Target, a bacterial cytokinin riboside 5'-monophosphate phosphoribohydrolase: MRRLAVYCGASMGADPAYAAAADALGAAIAERGIGLVYGGGRLGLMGVVADSALRHGGEAHGVIPQALVDLEAAHRGLTELHVVTTMHERKAKMTELCDAFVALPGGIGTLDELFEAWTWNALGYHAKPFALLDVGGFWRGLTGFLDTVAESGFMSGPRRAQLLYAEGVDEALDLLTDATARAERKVVL

Starting nanobody: QVQLQESGGGLVQPGGSLRLSCAASGSIRNIALMGWYRQDPGKGRELVALIFIGGSEYYAGSVKGRFTISRDNAKNTVYLEMSSLKPEDTAVYYCNAVQEFPGRRIKDFWGQGTQVTVSS

Predicted complex (target, then binder):
Amino acid sequence: MRRLAVYCGASMGADPAYAAAADALGAAIAERGIGLVYGGGRLGLMGVVADSALRHGGEAHGVIPQALVDLEAAHRGLTELHVVTTMHERKAKMTELCDAFVALPGGIGTLDELFEAWTWNALGYHAKPFALLDVGGFWRGLTGFLDTVAESGFMSGPRRAQLLYAEGVDEALDLLTDATARAERKVVL
Amino acid sequence: QVQLQESGGGLVQPGGSLRLSCAASGSIRNIALMGWYRQDPGKGRELVALIFIGGSEYYAGSVKGRFTISRDNAKNTVYLEMSSLKPEDTAVYYCNAVQEFPGRRIKDFWGQGTQVTVSS
């Protein structure tokens, strides 16, 4: 796994554990030689994860719409900043740049990004793995509802199982690294 | 287990200043960050300021320039210097500490809260 896309909130949220997890994730990917791919913003958890990756000597690749650059929301110190026009282009470019995805706590934009990555996998547009990094049970309501979706017949058991779940940064990275290696072997055939 | 003891809350006039402090004790290894949150009745908890062990600081937009967070790592104590206080700063202020465990697993701990009241 060479690059990991991180979806996360543009705010800090109500629990300092979210910021601590973002900082730990940024540190861990940098220490493992994994490049960060993220939304390119300087605020909230996005700013925390990018600052941490850079502080630990890692690379940070941002993808940000021009409108947010014009509002001075862009991070000013990244290894590379890709400026795009639309949110659709932002999500597509982030998918292009990464080998895997992880979601930290966040709002509707984080959910949109995660579910698009999952849907594109389901339709065969990519084979890249994706995970939730749970912090303080933030994701438990969603995982419970997704179990209901599968049990109600709107998602197969194997499809539901594609969304990886971890409670620690190293667990999330180990799961995604293993899943990326398996996906790459299948493509060669 | 981490225990947090808060002090320094009280009543102050608009434009006034207060200093909050919070001392961490108990199993205090690997405290990754400490910080302050506040809560009004009927609202969710709102970030005020965070400080990481490496010294990086984060502030809510509503307090930036008026509040300063600092940390004494030798005493495992965090401070919040509040100046130019406004009535909207009235809240219960909670200290927080976040501990990192093996595997970079994250657990947080909260103080009991201290009341800050800004009124004329």

The site centres on an alanine-rich target helix running from P16 to E31. The loop from M12 to D15 leads into it, with D51 and R55 on one flank and the stretch from E167 to D170 on the other. Residues are numbered sequentially along each chain, not by an antibody scheme. All structures and binding effects here are computed, and would have to be confirmed by experiment. Each mutant is made from the reference, the best design so far, and compared with it.

The first mutant carries V98F in CDR3, where the valine rests against target P16, A17 and A20. Predicted affinity falls sharply. No reliable bound structure emerges, but a phenyl ring is probably too large for a position so close to the helix.

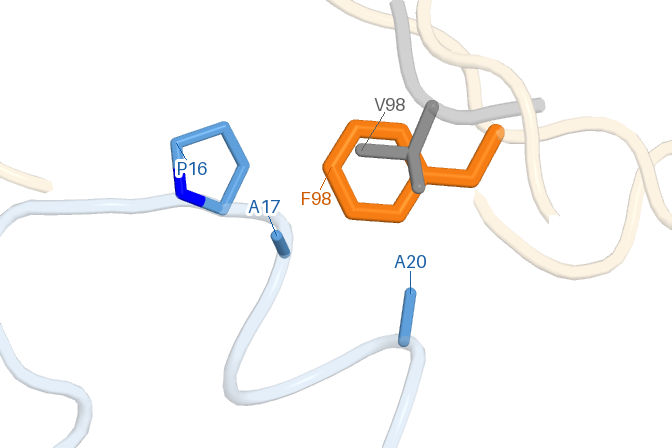
V98F beside target P16, A17 and A20, with the old side chain in gray, the new one in orange and target residues in blue. Here and below, any dashes link polar atoms that lie close in one sampled model; the discussion ignores those that don't recur across predictions.

G103A adds a methyl group to a CDR3 glycine whose backbone hydrogen-bonds to the backbones of target V169 and D170. The mutant ranks lower. Its placement on the target is uncertain, so contacts cannot explain the loss.

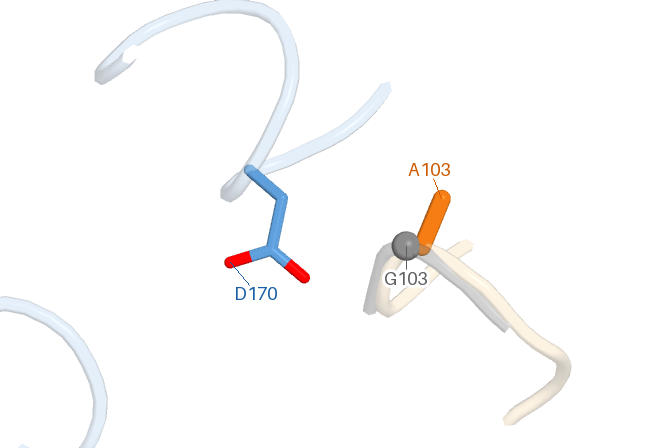
G103A with target D170.

D108H replaces a CDR3 aspartate that touches target A17 and lies near the like charge of target D15. The change is predicted to weaken binding greatly, and leaves no dependable model of the complex. Removing the charge should ease repulsion, so the trouble may be the bulk of the ring.

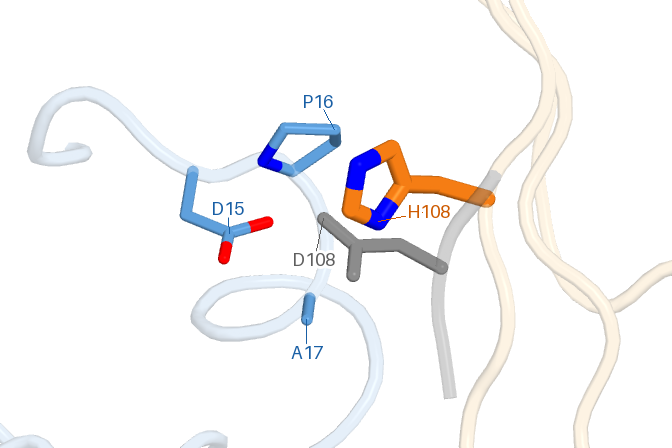
D108H with target D15, P16 and A17.

In CDR2, S56E puts an acid in place of a serine that only grazes target R55. Predicted binding is much reduced, and the binding geometry is unresolved. Glutamate could in principle pair with the arginine, but nearby target D51 may repel it.

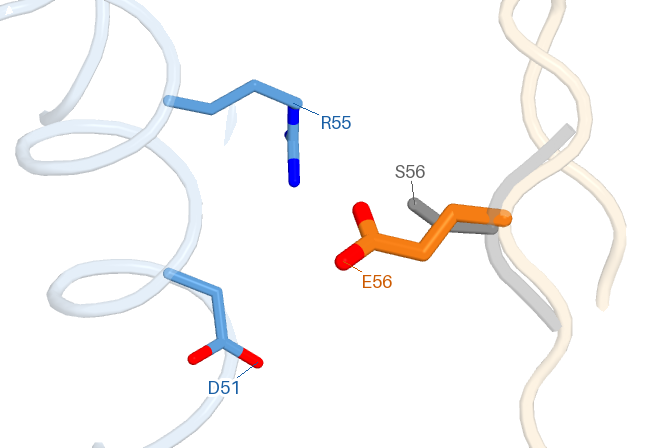
S56E laid onto the reference's pose, with target D51 and R55.

D108K reverses the charge of the aspartate next to target D15 and A17. This mutant ranks lower than the reference and cannot be placed with confidence. As with histidine, the larger side chain may cost more than relief from repulsion gains.

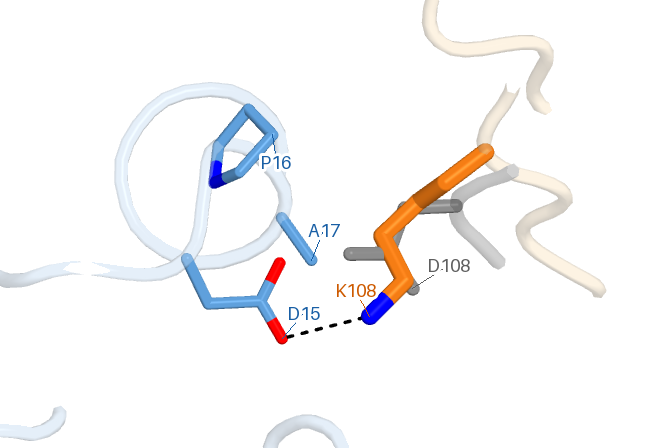
D108K near target D15, P16 and A17.

F52E exchanges the CDR2 phenylalanine lying against target A19 and D23 for glutamate. Predicted affinity falls steeply. There is no trustworthy structure to inspect, though losing a broad packing surface and setting an acid beside target D23 are both plausible causes.

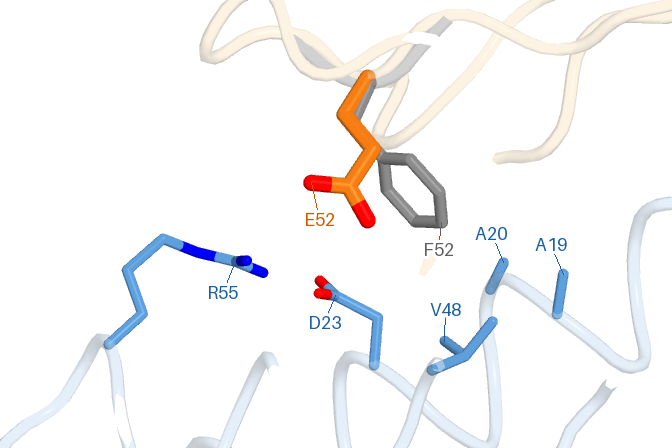
F52E overlaid on the reference's pose, with target A19, A20, D23, V48 and R55.

R104F alters the CDR3 arginine that stretches across target A24, A28, V169 and D170 and forms a salt bridge with target E31. The mutant ranks far lower, with no well-defined binding mode. Phenylalanine cannot make the salt bridge, and its rigid ring probably cannot follow the arginine's path.

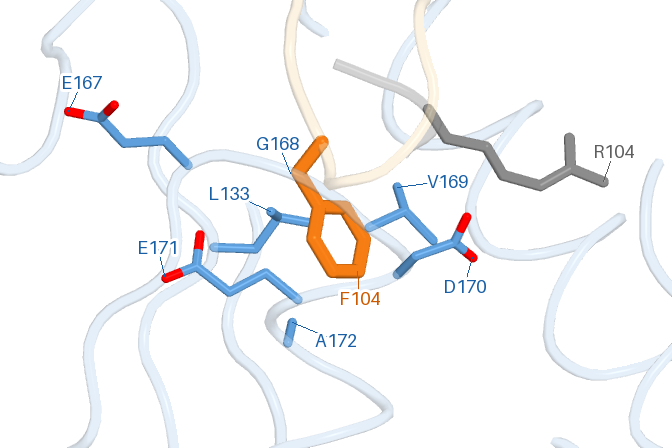
R104F superimposed on the reference's pose, with target L133 and E167 through A172.

In CDR1, L33N makes a polar residue of the leucine covering target A19 and A20. Predicted binding is greatly reduced. The complex is too uncertain to read, but an amide facing two methyl groups would likely give up water without finding hydrogen-bond partners.

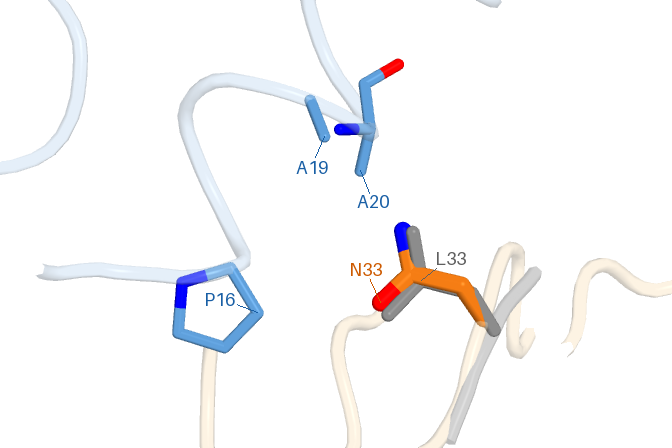
L33N laid onto the reference's pose, with target P16, A19 and A20.

G54H gives a side chain to a CDR2 glycine that has no consistent contact with the target. The change is predicted to strengthen binding greatly, and this mutant becomes the reference. The histidine lies against target D23 and R55 and hydrogen-bonds to both, while binder R104 gains a backbone hydrogen bond with target V169. Reaching these polar residues probably anchors the edge of the interface.

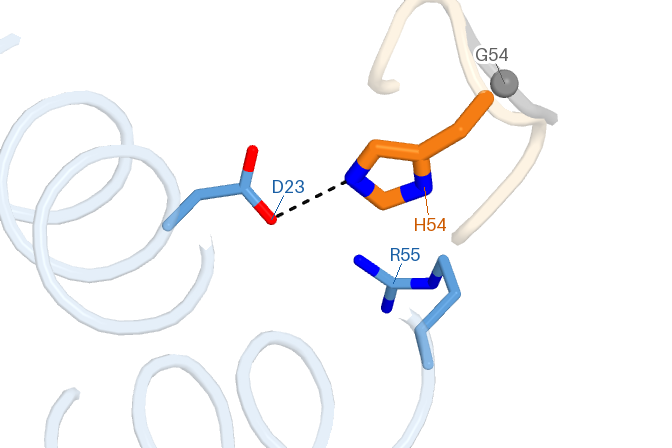
G54H with target D23 and R55.

D108K is now made with H54 in place, again replacing the aspartate that touches target A17 and sits near target D15. Predicted affinity falls. The lysine does form a salt bridge with target D15, and binder Y58 gains a hydrogen bond to target D51. However, binder V98 loses contact with target A17, and binder G103 and R104 lose their backbone bonds to target V169. Accommodating the long side chain appears to displace CDR3, at a cost the salt bridge does not repay.

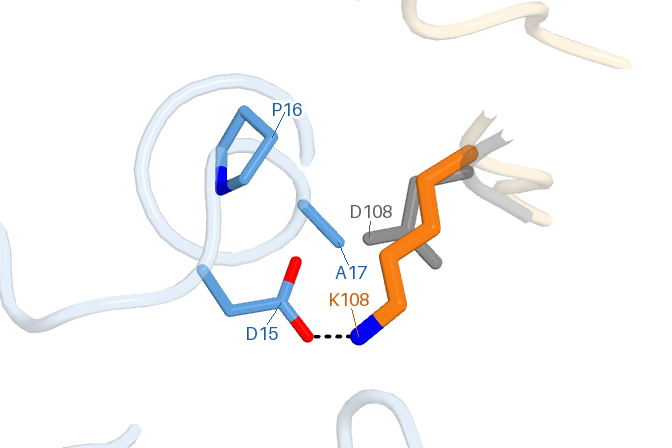
D108K in the H54 design, with target D15, P16 and A17.

I106F enlarges the CDR3 isoleucine that sits on target A17, A20 and A21. Predicted binding is improved, and the change joins H54 in the reference. The ring covers target A20, A21 and A24, farther along the helix. Hydrogen bonds appear from binder Y58 to target D51 and from binder R104 to the backbone of target A24, while binder D108 loses contact with target A17. The short alanine side chains likely offer a flat, nonpolar surface that suits an aromatic ring.

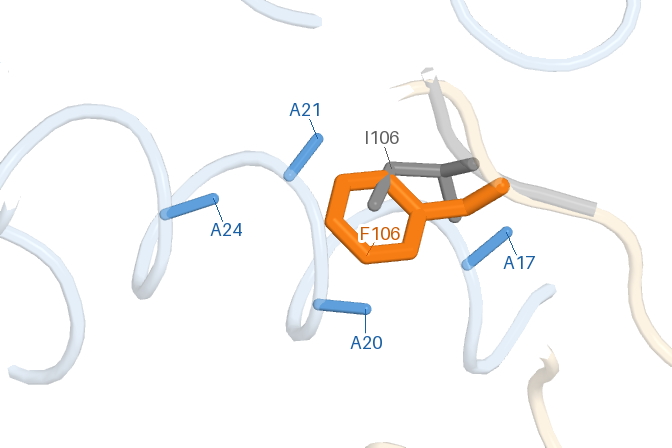
I106F with target A17, A20, A21 and A24.

D108T puts a small, neutral residue in place of the aspartate, which is still close to the negative charge of target D15. Predicted affinity rises, so this change is also carried forward. Threonine hydrogen-bonds to target D15 and the backbone of target A17, and touches target P16. Binder Y37 also gains a hydrogen bond to the backbone of target G13, and binder L50 meets target P16. Unlike histidine or lysine, threonine seems compact enough to remove the repulsion while letting the surfaces settle together.

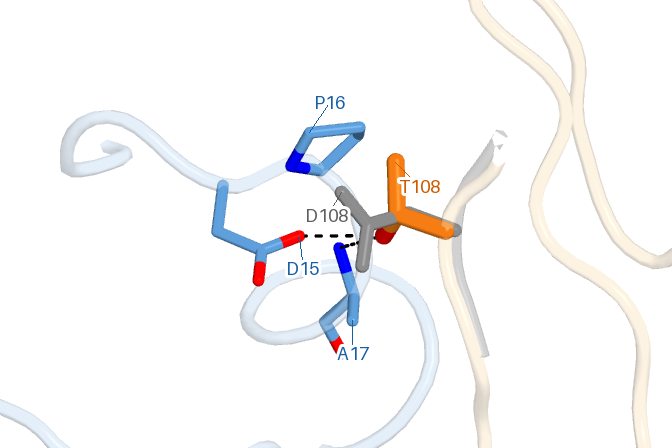
D108T with target D15, P16 and A17.

H54Q substitutes glutamine for the histidine that hydrogen-bonds to target D23 and R55. Predicted binding is essentially unchanged, and the reference keeps histidine. Glutamine retains only the bond to target D23, which suggests that reaching this aspartate matters more than reaching the arginine.

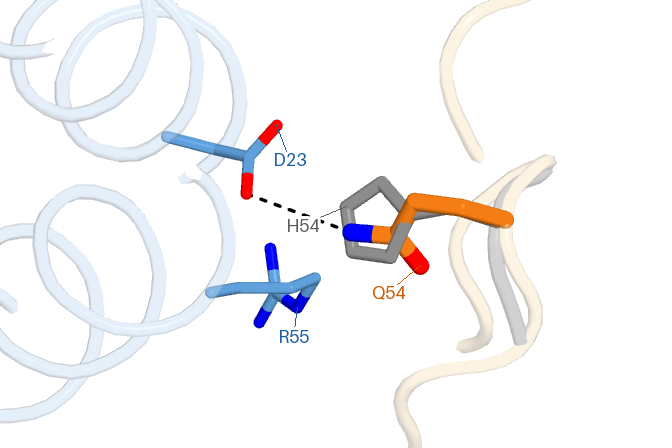
H54Q with target D23 and R55.

Y58R replaces a CDR2 tyrosine that contacts target M12 and V48 and hydrogen-bonds to target D51. The mutant ranks about level with the reference and is not carried forward. Arginine stays against target M12 and forms a salt bridge with D51, perhaps offsetting the lost contact with V48.

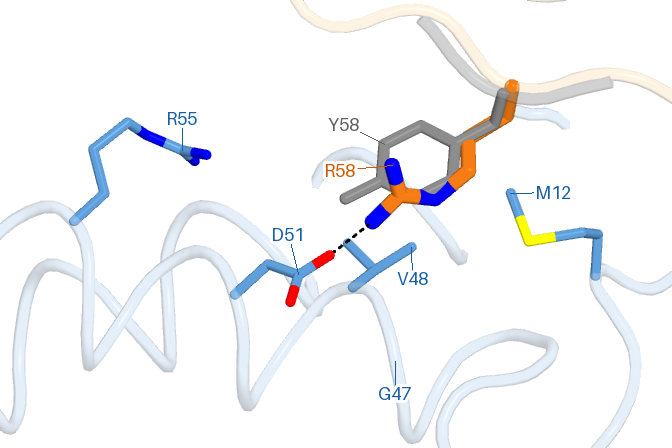
Y58R with target M12, G47, V48, D51 and R55.

S56A removes the hydroxyl from the serine at the fringe of target R55. Predicted affinity holds about steady, and serine stays. Alanine makes the same marginal contact, so the hydroxyl seems dispensable, and the earlier loss with glutamate more likely reflects added charge or length.

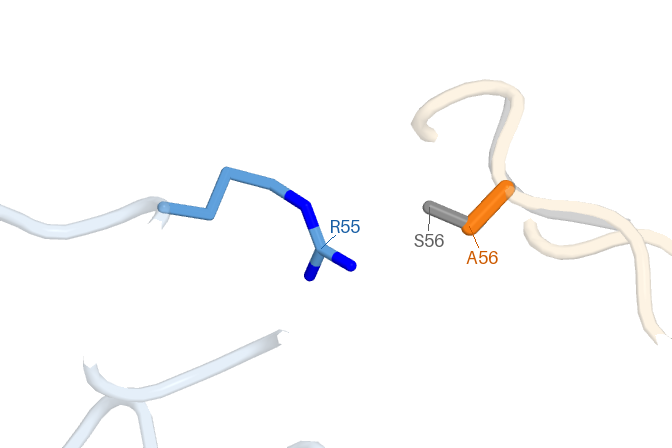
S56A beside target R55.

G103S adds a small polar side chain to the glycine paired with the backbones of target V169 and D170. Predicted binding is about the same, so the reference retains glycine. Serine preserves both bonds and adds one to the backbone of target E171, without evident benefit. Glycine is therefore not essential in this design. Alanine ranked lower in the starting design, and it is unclear whether the side chain or the intervening changes account for the difference.

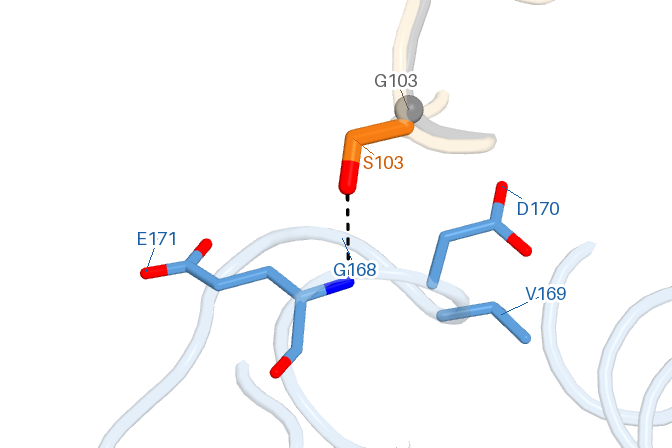
G103S with target G168, V169, D170 and E171.

The best design overall carries G54H, I106F and D108T, ranks far higher than the start, and has a confidently predicted interface. Its sequence is: QVQLQESGGGLVQPGGSLRLSCAASGSIRNIALMGWYRQDPGKGRELVALIFIHGSEYYAGSVKGRFTISRDNAKNTVYLEMSSLKPEDTAVYYCNAVQEFPGRRFKTFWGQGTQVTVSS

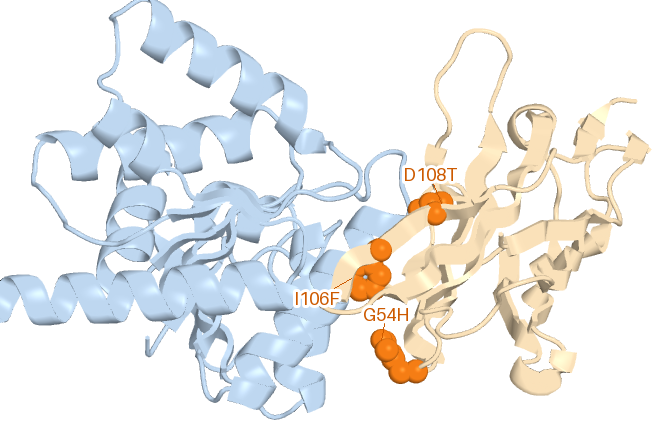
The whole final complex, with the target in pale blue, the binder in pale orange and the side chains from G54H, I106F and D108T as orange spheres.

The predictions favor a binder that covers the target's alanine-rich helix with well-fitted nonpolar side chains: leucine at binder position 33, valine at 98, and phenylalanine at 52 and 106. Size must be judged at each position, since a ring improves predicted binding at 106 and sharply reduces it at 98.

Around that core, they favor histidine or glutamine at binder 54 to reach target D23, a compact neutral threonine at 108 beside target D15, and arginine at 104 to pair with target E31. The backbone of binder 103 and 104 is best kept against target V169 and D170. There is some freedom in the final design, which accepts tyrosine or arginine at 58, serine or alanine at 56, and glycine or serine at 103. The predictions argue against glutamate at binder 52 or 56, a polar residue at 33, phenylalanine at 104, and large side chains at 98 or 108, even one that offers a salt bridge.